Biochemist: One leucine on a target helix sits ringed by side chains from the starting nanobody. The target is a polymerase nucleotidyl transferase domain-containing protein from Chloroflexota.

Its sequence is: MIGLLSGPGGGMKPCDNITAYQVLVDALAGHFGERLKMVILFGSQSRGEARPDSDHDIFVVIEGLPQDPLARQRAVMAPLLPELLRLPARLSVIAKTPGELLGNLTPLVIDICTDGISLYGQAYFETLPAKVMQALREADLQRRRLAGAWMWMFPILPKKEWSVTWEGYRERG

The nanobody starts as: QVQLQESGGGLVQPGGSLRLSCAASGSISSFDSLGWYRQPPGKQREWVATIDSYGGPSYADSVKGRFAISRDNAKNTVYLQMNDLKPEDTAVYYCNAFALLRESWGQGTQVTVSS

Structure prediction before any mutation:
């Protein structure tokens, strides 16, 4: 019965998959404790564009993960395995450490900061979108839909070398 | 299930270059991660490089700056460009693809770096 609406970036999507996302968050938080910094829903589910066969894209930041991506995947999967039947069948989980998140501003991080809905760790997450949006505005990057995917693109490609980082947009001749 | 097949291995002198290819029998776009692992003689398999579904590459410290991973979703292929090869890069190189519940490995391709 509960179908309360929440704004983008402010929490769980109403009426859709709420229980499964709470199961996921509880499993991760129970296992990782304070190492779990945030859990963000992103992709088509967070934008309200999902089809029945769309993935459920989850981004997590966890302190102390192995560098080896397979070892990392297994570490993250371990607390989820007992709950598999209560989780979405098409689940995609991308896990990063705080150092990896803050060391690079990647297209993935831009996507989670522009469209992401916080499922856990809102206080950790809440300052990141403003920094990203400022960097995008400084770069004059604009969002376009190409080949079924959203991309951030320059209207006019810079003539000089450029970068977009957590510190903003820079050009260097 | 997607099958992975590596090619491009061989014998090369130190300082040389090789490009490995990994052809998939189906779509690679559904995997969260595509990458390369290697098993040196007498050692455990170790991570080399990974490219995520957003095109973000990651590298083990031992190969950073010398190796470059890329993917071509239209050709269902992952590449590993290996430059400035060293004897310690000698190994069987395995292509790997994974998502939360799915994992695929190739059969491996031998790379030997020797004078």
């Amino acid at each position: 019965m509960i179908g309360l609406l929440s704004g983008p970036g402010g929490g769980m999507k109403p009426c859709d998959n709420i229980t499964a996302y709470q199961v996921l968050v509880d499993a991760l938080a129970g296992h990782f404790g304070e190492r779990l910094k945030m859990v963000i829903l992103f992709g088509s589910q967070s934008r309200g564009e999902a089809r029945p066969d769309s993935d459920h894209d989850i981004f997590v930041v966890i302190e102390g993960l192995p560098q080896d991506p397979l070892a990392r995947q297994r570490a993250v999967m371990a607390p989820l395995l007992p709950e598999l039947l209560r989780l979405p069948a098409r689940l995609s989980v991308i896990a990063k450490t705080p150092g990896e998140l803050l060391g690079n501003l990647t297209p993935l991080v831009i996507d989670i900061c522009t469209d992401g809905i916080s499922l856990y760790g809102q206080a950790y997450f809440e300052t990141l979108p403003a920094k990203v949006m400022q960097a995008l505005r400084e770069a004059d990057l604009q969002r376009r839909r190409l080949a079924g995917a959203w991309m951030w693109m320059f209207p006019i490609l810079p003539k000089k070398e450029w970068s977009v980082t957590w510190e903003g947009y820079r050009e260097r001749g | 299930q997607v099958q992975l097949q590596e090619s491009g291995g061989g014998l090369v002198q130190p300082g040389g270059s090789l490009r490995l290819s990994c052809a998939a029998s189906g779509s690679i776009s559904s995997f969260d991660s595509l990458g390369w692992y290697r098993q040196p003689p007498g050692k455990q398999r170790e991570w080399v490089a990974t490219i995520d579904s957003y095109g973000g590459p990651s590298y083990a410290d031992s190969v950073k700056g010398r190796f470059a991973i890329s993917r071509d979703n239209a050709k269902n292929t992952v590449y590993l460009q290996m430059n400035d090869l060293k004897p310690e890069d000698t190994a069987v190189y395995y292509c790997n693809a994974f998502a939360l519940l799915r994992e695929s490995w190739g059969q491996g391709t031998q790379v030997t770096v020797s004078s």

Structural biologist: That is target Leu70, met by the binder's Tyr37, Phe98, Glu103 and Trp105. Numbering is sequential along each chain, with no antibody scheme. Every structure and binding effect here is computed, not measured.

Biochemist: Each trial edits the best design so far, the parent. Would Ala99Ser with Glu103Asp, both in CDR3, mature affinity?

Structural biologist: No, predicted affinity stays flat, so the parent stands. Ser99 keeps alanine's backbone hydrogen bond to target Gln73. The shorter Asp103 loses the salt bridge to target Arg74 and only grazes Leu70, suggesting that the bridge contributes little.

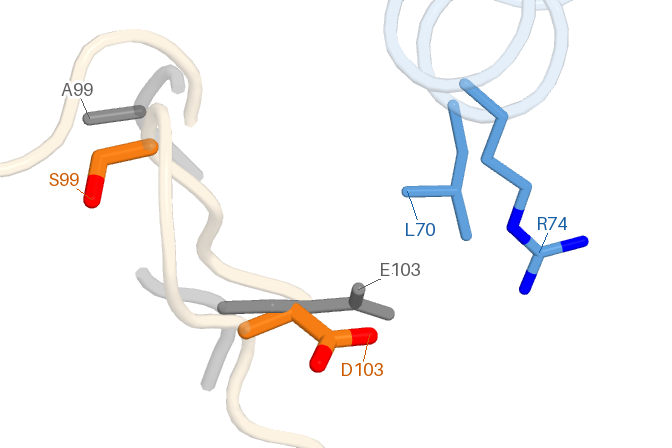
Glu103Asp and Ala99Ser near target Leu70 and Arg74, with old side chains gray, new ones orange and target residues blue. Dashes in these pictures mark polar contacts in a single prediction; a bond that most other predictions lack is treated as absent in the text.

Biochemist: What do Asp32Asn in CDR1 and Phe98Gly in CDR3 do to affinity?

Structural biologist: They reduce it sharply in the prediction, leaving no reliable pose. Asp32 only brushes target Ser92 and Val93, whereas Phe98 rests against Pro69, Leu70 and Gln73. Removing that ring is the likelier cause, though the edits come together.

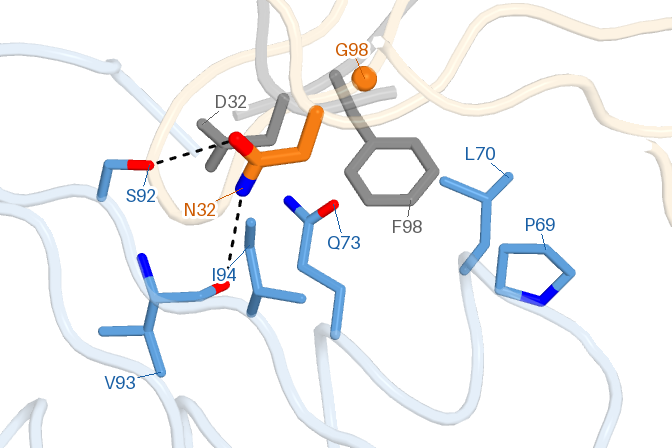
Asp32Asn and Phe98Gly with target Pro69, Leu70, Gln73, Ser92 and Val93.

Biochemist: Could Phe98Gly with Leu100Pro cost the binder some grip?

Structural biologist: Yes, the predicted grip loosens greatly, again without a dependable pose. The ring is gone, and so is the leucine that lies against target Met77 and Leu91. Glycine and proline may also disturb CDR3's shape.

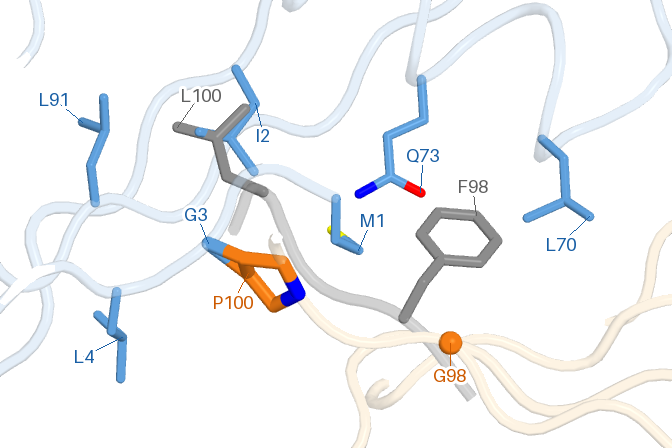
Leu100Pro and Phe98Gly with target Leu70, Gln73 and Leu91.

Biochemist: Is binding stronger or weaker with Ser53Arg in CDR2 and Leu100Tyr?

Structural biologist: Stronger, as modelled, and this becomes the parent. Ser53 has no lasting contact, but Arg53 forms salt bridges with target Asp55 and Asp57. Tyr100 trades leucine's contacts for packing and hydrogen bonds with target Asp55 and Arg90. The pose shifts, taking Phe98 from Pro69 and Leu70 toward Met77. Pairing arginine with an acidic patch plausibly helps, but either edit could be responsible.

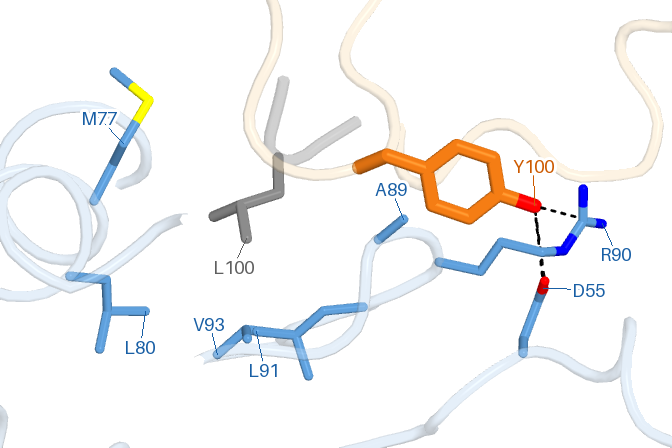
Leu100Tyr with target Asp55, Met77, Arg90 and Leu91.

Biochemist: Would Ser30Gly in CDR1 with Glu103Tyr count as affinity maturation?

Structural biologist: No, predicted affinity erodes badly, and no convincing pose emerges. Ser30 only skims target Asp55, while Glu103 pairs with Arg74. Since aspartate gives up that bridge harmlessly, I suspect tyrosine's bulk, although glycine could also unsettle CDR1.

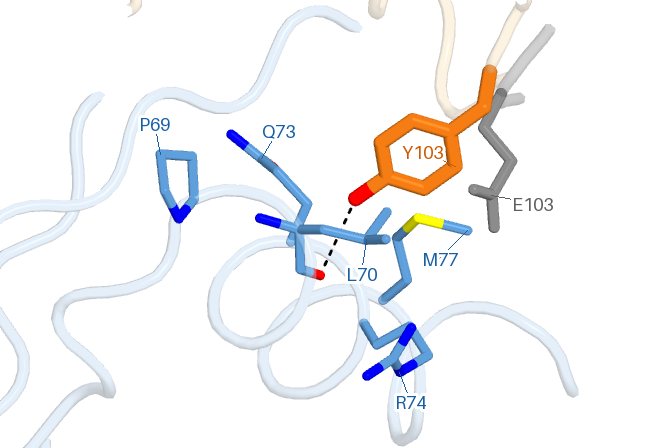
Glu103Tyr with target Leu70, Gln73 and Arg74.

Biochemist: How does affinity respond to Tyr54His in CDR2 with Tyr100Leu?

Structural biologist: It falls in the prediction, so both tyrosines stay. Tyr54 covers target Phe42, Ile94 and Leu108 and hydrogen-bonds to Asp57; histidine retains only Leu108. Leu100 leaves Asp55 and Arg90 for Met77 and Leu91. The smaller, more polar histidine probably covers its hydrophobic patch less well, though the leucine may share the cost.

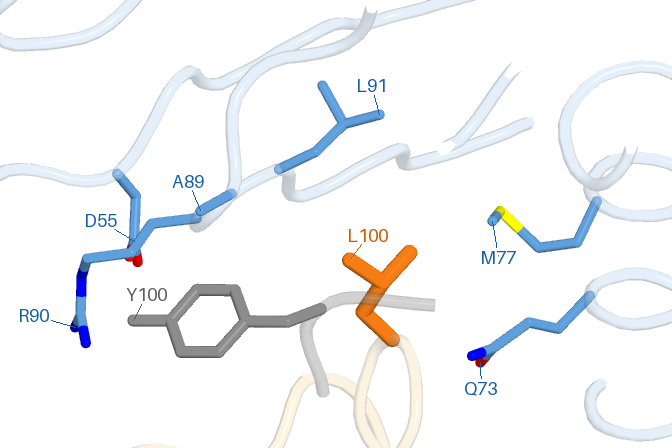
Tyr100Leu with target Asp55, Met77, Arg90 and Leu91.

Biochemist: Could Thr50Gln in CDR2 with Ala99Ser loosen the grip?

Structural biologist: No, the predicted grip tightens, and both edits carry forward. Gln50 lies against target Pro69, as threonine does, and Ser99 adds a faint touch on Gln73. Elsewhere, Phe98 returns to Pro69 and Leu70, binder Tyr37 regains its packing against Asp68, and Tyr100 leaves Asp55. The gain may come from better seating around this helix.

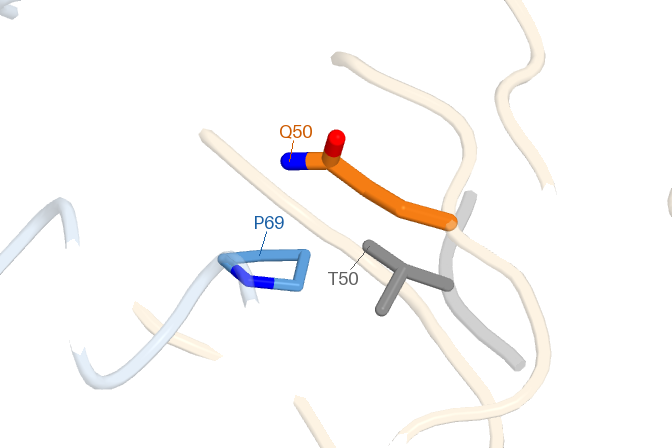
Thr50Gln beside target Pro69.

Biochemist: Stronger or weaker with Ser33Thr in CDR1 and Glu103Tyr?

Structural biologist: Far weaker, by prediction. Thr33 loses serine's light touch on target Pro69. Tyr103 lies against Leu70 and Gln73 without the Arg74 bridge, and distant contacts slip, including binder Tyr54 on target Ile94. A ring at 103 may push the binder out of position.

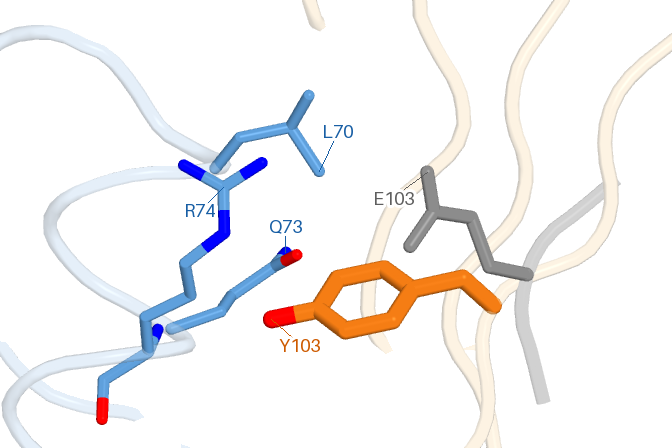
Glu103Tyr with target Leu70, Gln73 and Arg74.

Biochemist: Would Asp32Asn with Glu103Pro be an affinity-maturing change?

Structural biologist: No, computed affinity stays about level, and the parent is unchanged. Asn32 keeps the hydrogen bond Asp32 now makes to target Ser92 and adds contact with Ile94. Pro103 still meets Leu70 but cannot pair with Arg74. Again the bridge looks dispensable, unless the asparagine compensates.

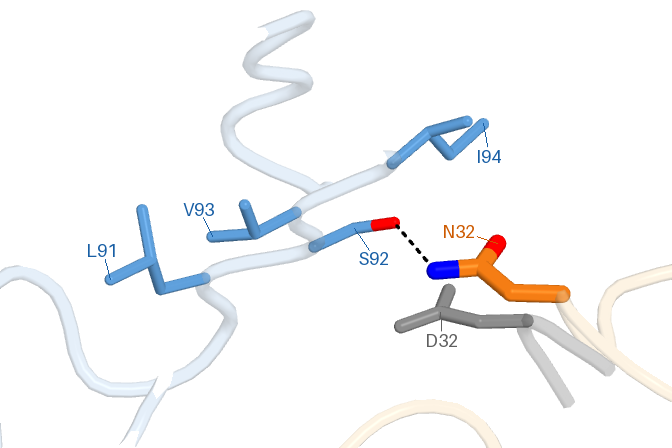
Asp32Asn with target Ser92 and Ile94.

Biochemist: What happens to affinity with Phe98His and Leu101Phe in CDR3?

Structural biologist: The prediction has it dropping. His98 keeps target Pro69, Leu70 and Gln73, even adding a hydrogen bond to Gln73, and Phe101 meets Leu84 as leucine does. Those contacts don't explain the loss, though burying a polar ring against proline and leucine could be costly.

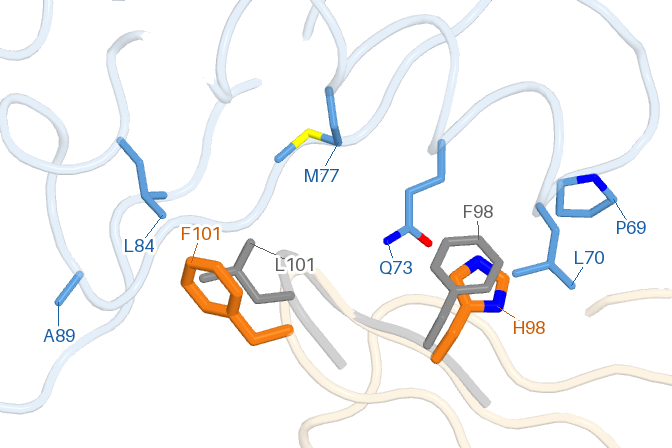
Phe98His and Leu101Phe with target Pro69, Leu70, Gln73 and Leu84.

Biochemist: Could Tyr54Phe with Glu103Phe cost any grip?

Structural biologist: Yes, a great deal of predicted grip, with no trustworthy pose left. Tyr54, which lies on target Phe42, Ile94 and Leu108, loses just its hydroxyl. Glu103, beside Leu70 and Arg74, becomes another aromatic. That echoes the tyrosine trials at 103, so this says little about the hydroxyl.

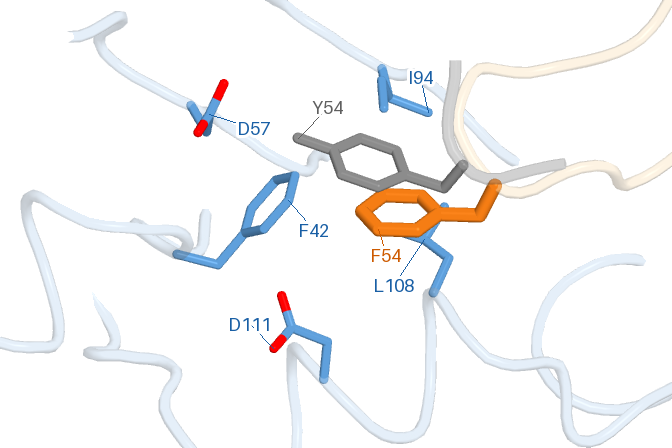
Tyr54Phe with target Phe42, Asp57, Ile94 and Leu108.

Biochemist: Which word fits Pro57Ile in CDR2 with Arg102Gln in CDR3, stronger or weaker?

Structural biologist: Stronger, in the model, making this the parent. Neither position holds a consistent target contact before or after, so direct contacts don't explain it. Binder Tyr100, now lying against target Met77, Leu84 and Leu91, also gains Ala89, perhaps through a subtle change in loop shape.

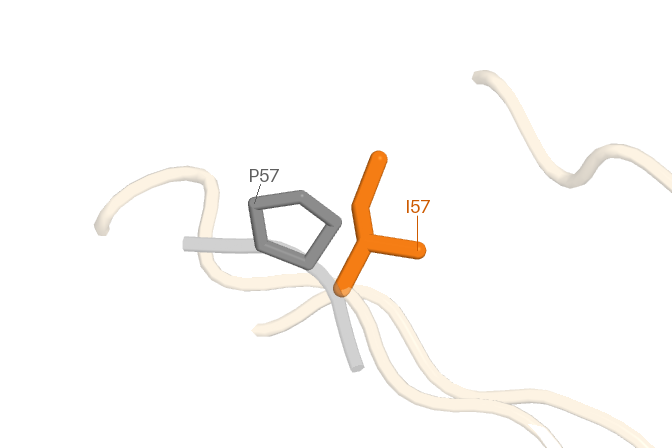
Pro57Ile, with no target residue close enough to be drawn.

Biochemist: Would Phe98Asn with Tyr100Arg mature affinity?

Structural biologist: No, predicted affinity erodes steeply. Asn98 keeps target Leu70 and hydrogen-bonds to Gln73 but loses Pro69. Arg100 merely skims the hydrophobic patch that tyrosine covers, and binder Leu101 and Glu103 lose their hold too. Polar replacements seem poorly suited to these largely nonpolar surfaces.

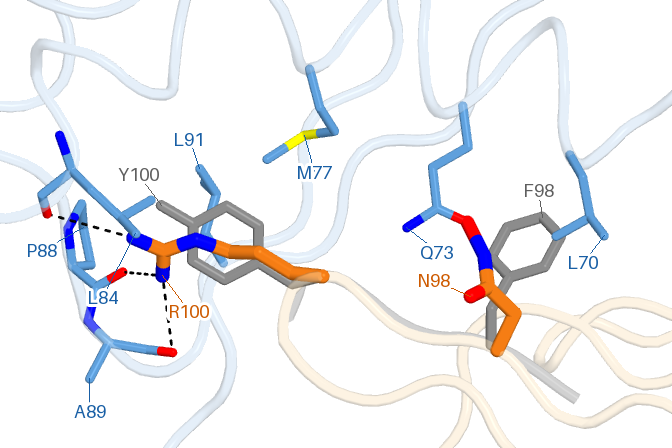
Tyr100Arg and Phe98Asn with target Leu70, Gln73, Met77, Leu84 and Leu91.

Biochemist: What does Asp32Asn with Asp52Ala in CDR2 do to affinity?

Structural biologist: It lowers predicted affinity. Asn32 preserves the bond to target Ser92, but Ala52 loses aspartate's slight contact with Lys96, and binder Tyr100 leaves Ala89. Asn32 is tolerated alongside Pro103, so I suspect Asp52 matters, through attraction to the lysine or by shaping CDR2.

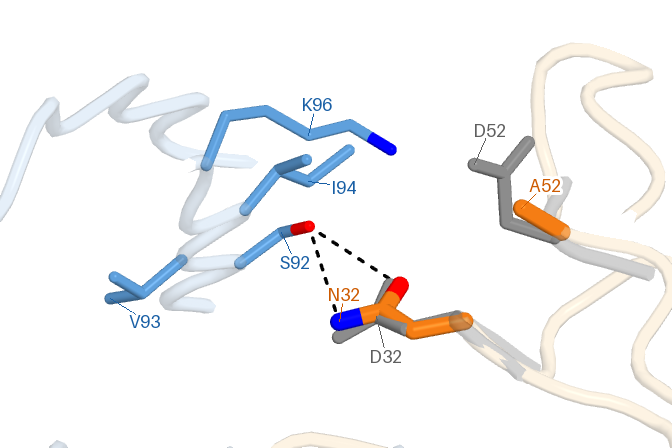
Asp32Asn and Asp52Ala with target Ser92, Ile94 and Lys96.

Biochemist: Could Tyr59Trp in CDR2 with Asn96Tyr in CDR3 weaken the grip?

Structural biologist: Yes, the modelled grip loosens. Trp59 keeps the backbone hydrogen bond to target Gln67. Asn96 only grazes Leu70, while Tyr96 presses on Pro69, but binder Glu103 loses Leu70 and Tyr100 loses Ala89. The added bulk may displace neighbours that already fit.

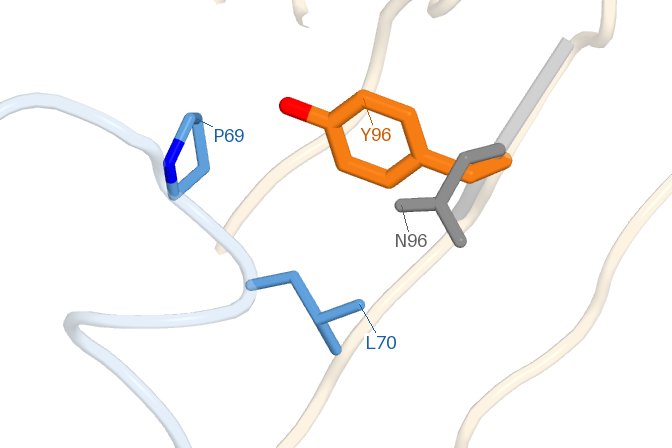
Asn96Tyr with target Pro69 and Leu70.

Biochemist: Is Gln50Ser with Tyr100Arg stronger or weaker?

Structural biologist: Weaker, as predicted. The short Ser50 hardly reaches target Pro69, and Arg100 makes only glancing contacts around Leu84, Ala89 and Leu91. Binder Asp32 also loses Ser92, and Leu101 loses Leu84. Both edits thin the packing, so either could contribute.

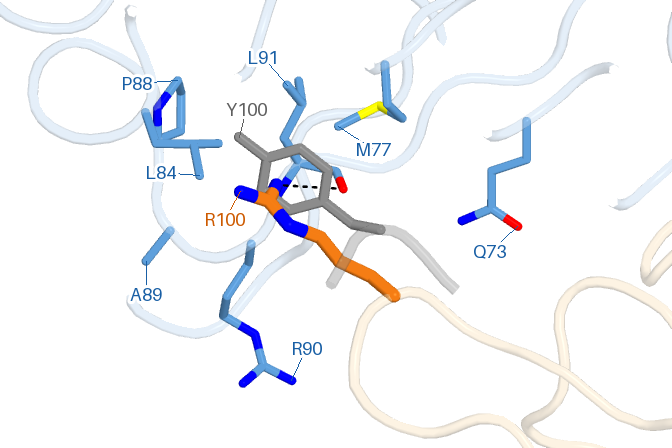
Tyr100Arg with target Met77, Leu84, Ala89 and Leu91.

Biochemist: Which design comes out best overall?

Structural biologist: The one carrying Thr50Gln, Ser53Arg, Pro57Ile, Ala99Ser, Leu100Tyr and Arg102Gln. Its predicted binding is far better than the start's, with moderate confidence in the interface.

Its sequence is: QVQLQESGGGLVQPGGSLRLSCAASGSISSFDSLGWYRQPPGKQREWVAQIDRYGGISYADSVKGRFAISRDNAKNTVYLQMNDLKPEDTAVYYCNAFSYLQESWGQGTQVTVSS

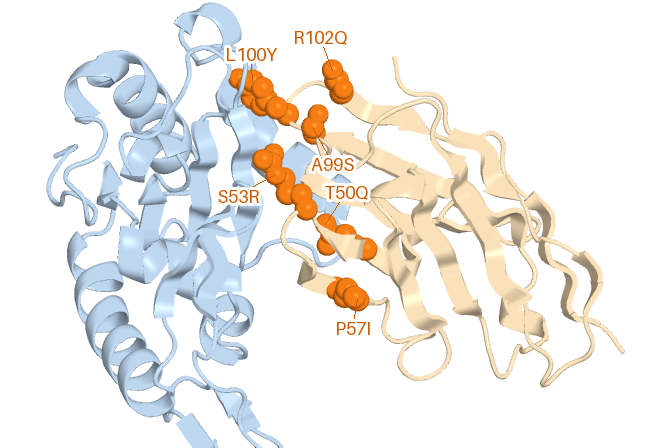
The final complex, target pale blue and binder pale orange, with side chains that differ from the start as orange spheres.

Biochemist: So what does this target want from a binder?

Structural biologist: The predictions favor close packing around target Pro69 and Leu70, with phenylalanine at binder position 98 and glutamine at 50. Framework Tyr37, Trp47 and Trp105 surround the same stretch, though no trial varies them. The hydrophobic patch of target Met77, Leu84, Ala89 and Leu91 appears to suit binder Tyr100, with Leu101 alongside. In CDR2, they favor Tyr54 over target Phe42, Ile94 and Leu108, and a positive Arg53 facing target Asp55 and Asp57. Binder Asp52 seems worth keeping, and position 32 can bond to target Ser92 as aspartate or asparagine.

Every trial pairs edits, so these preferences are inferences. The predictions disfavor glycine or polar residues at binder position 98, arginine or proline at 100, and extra bulk at 59 and 96 together. At 103, the salt bridge looks optional, but aromatic rings are best avoided.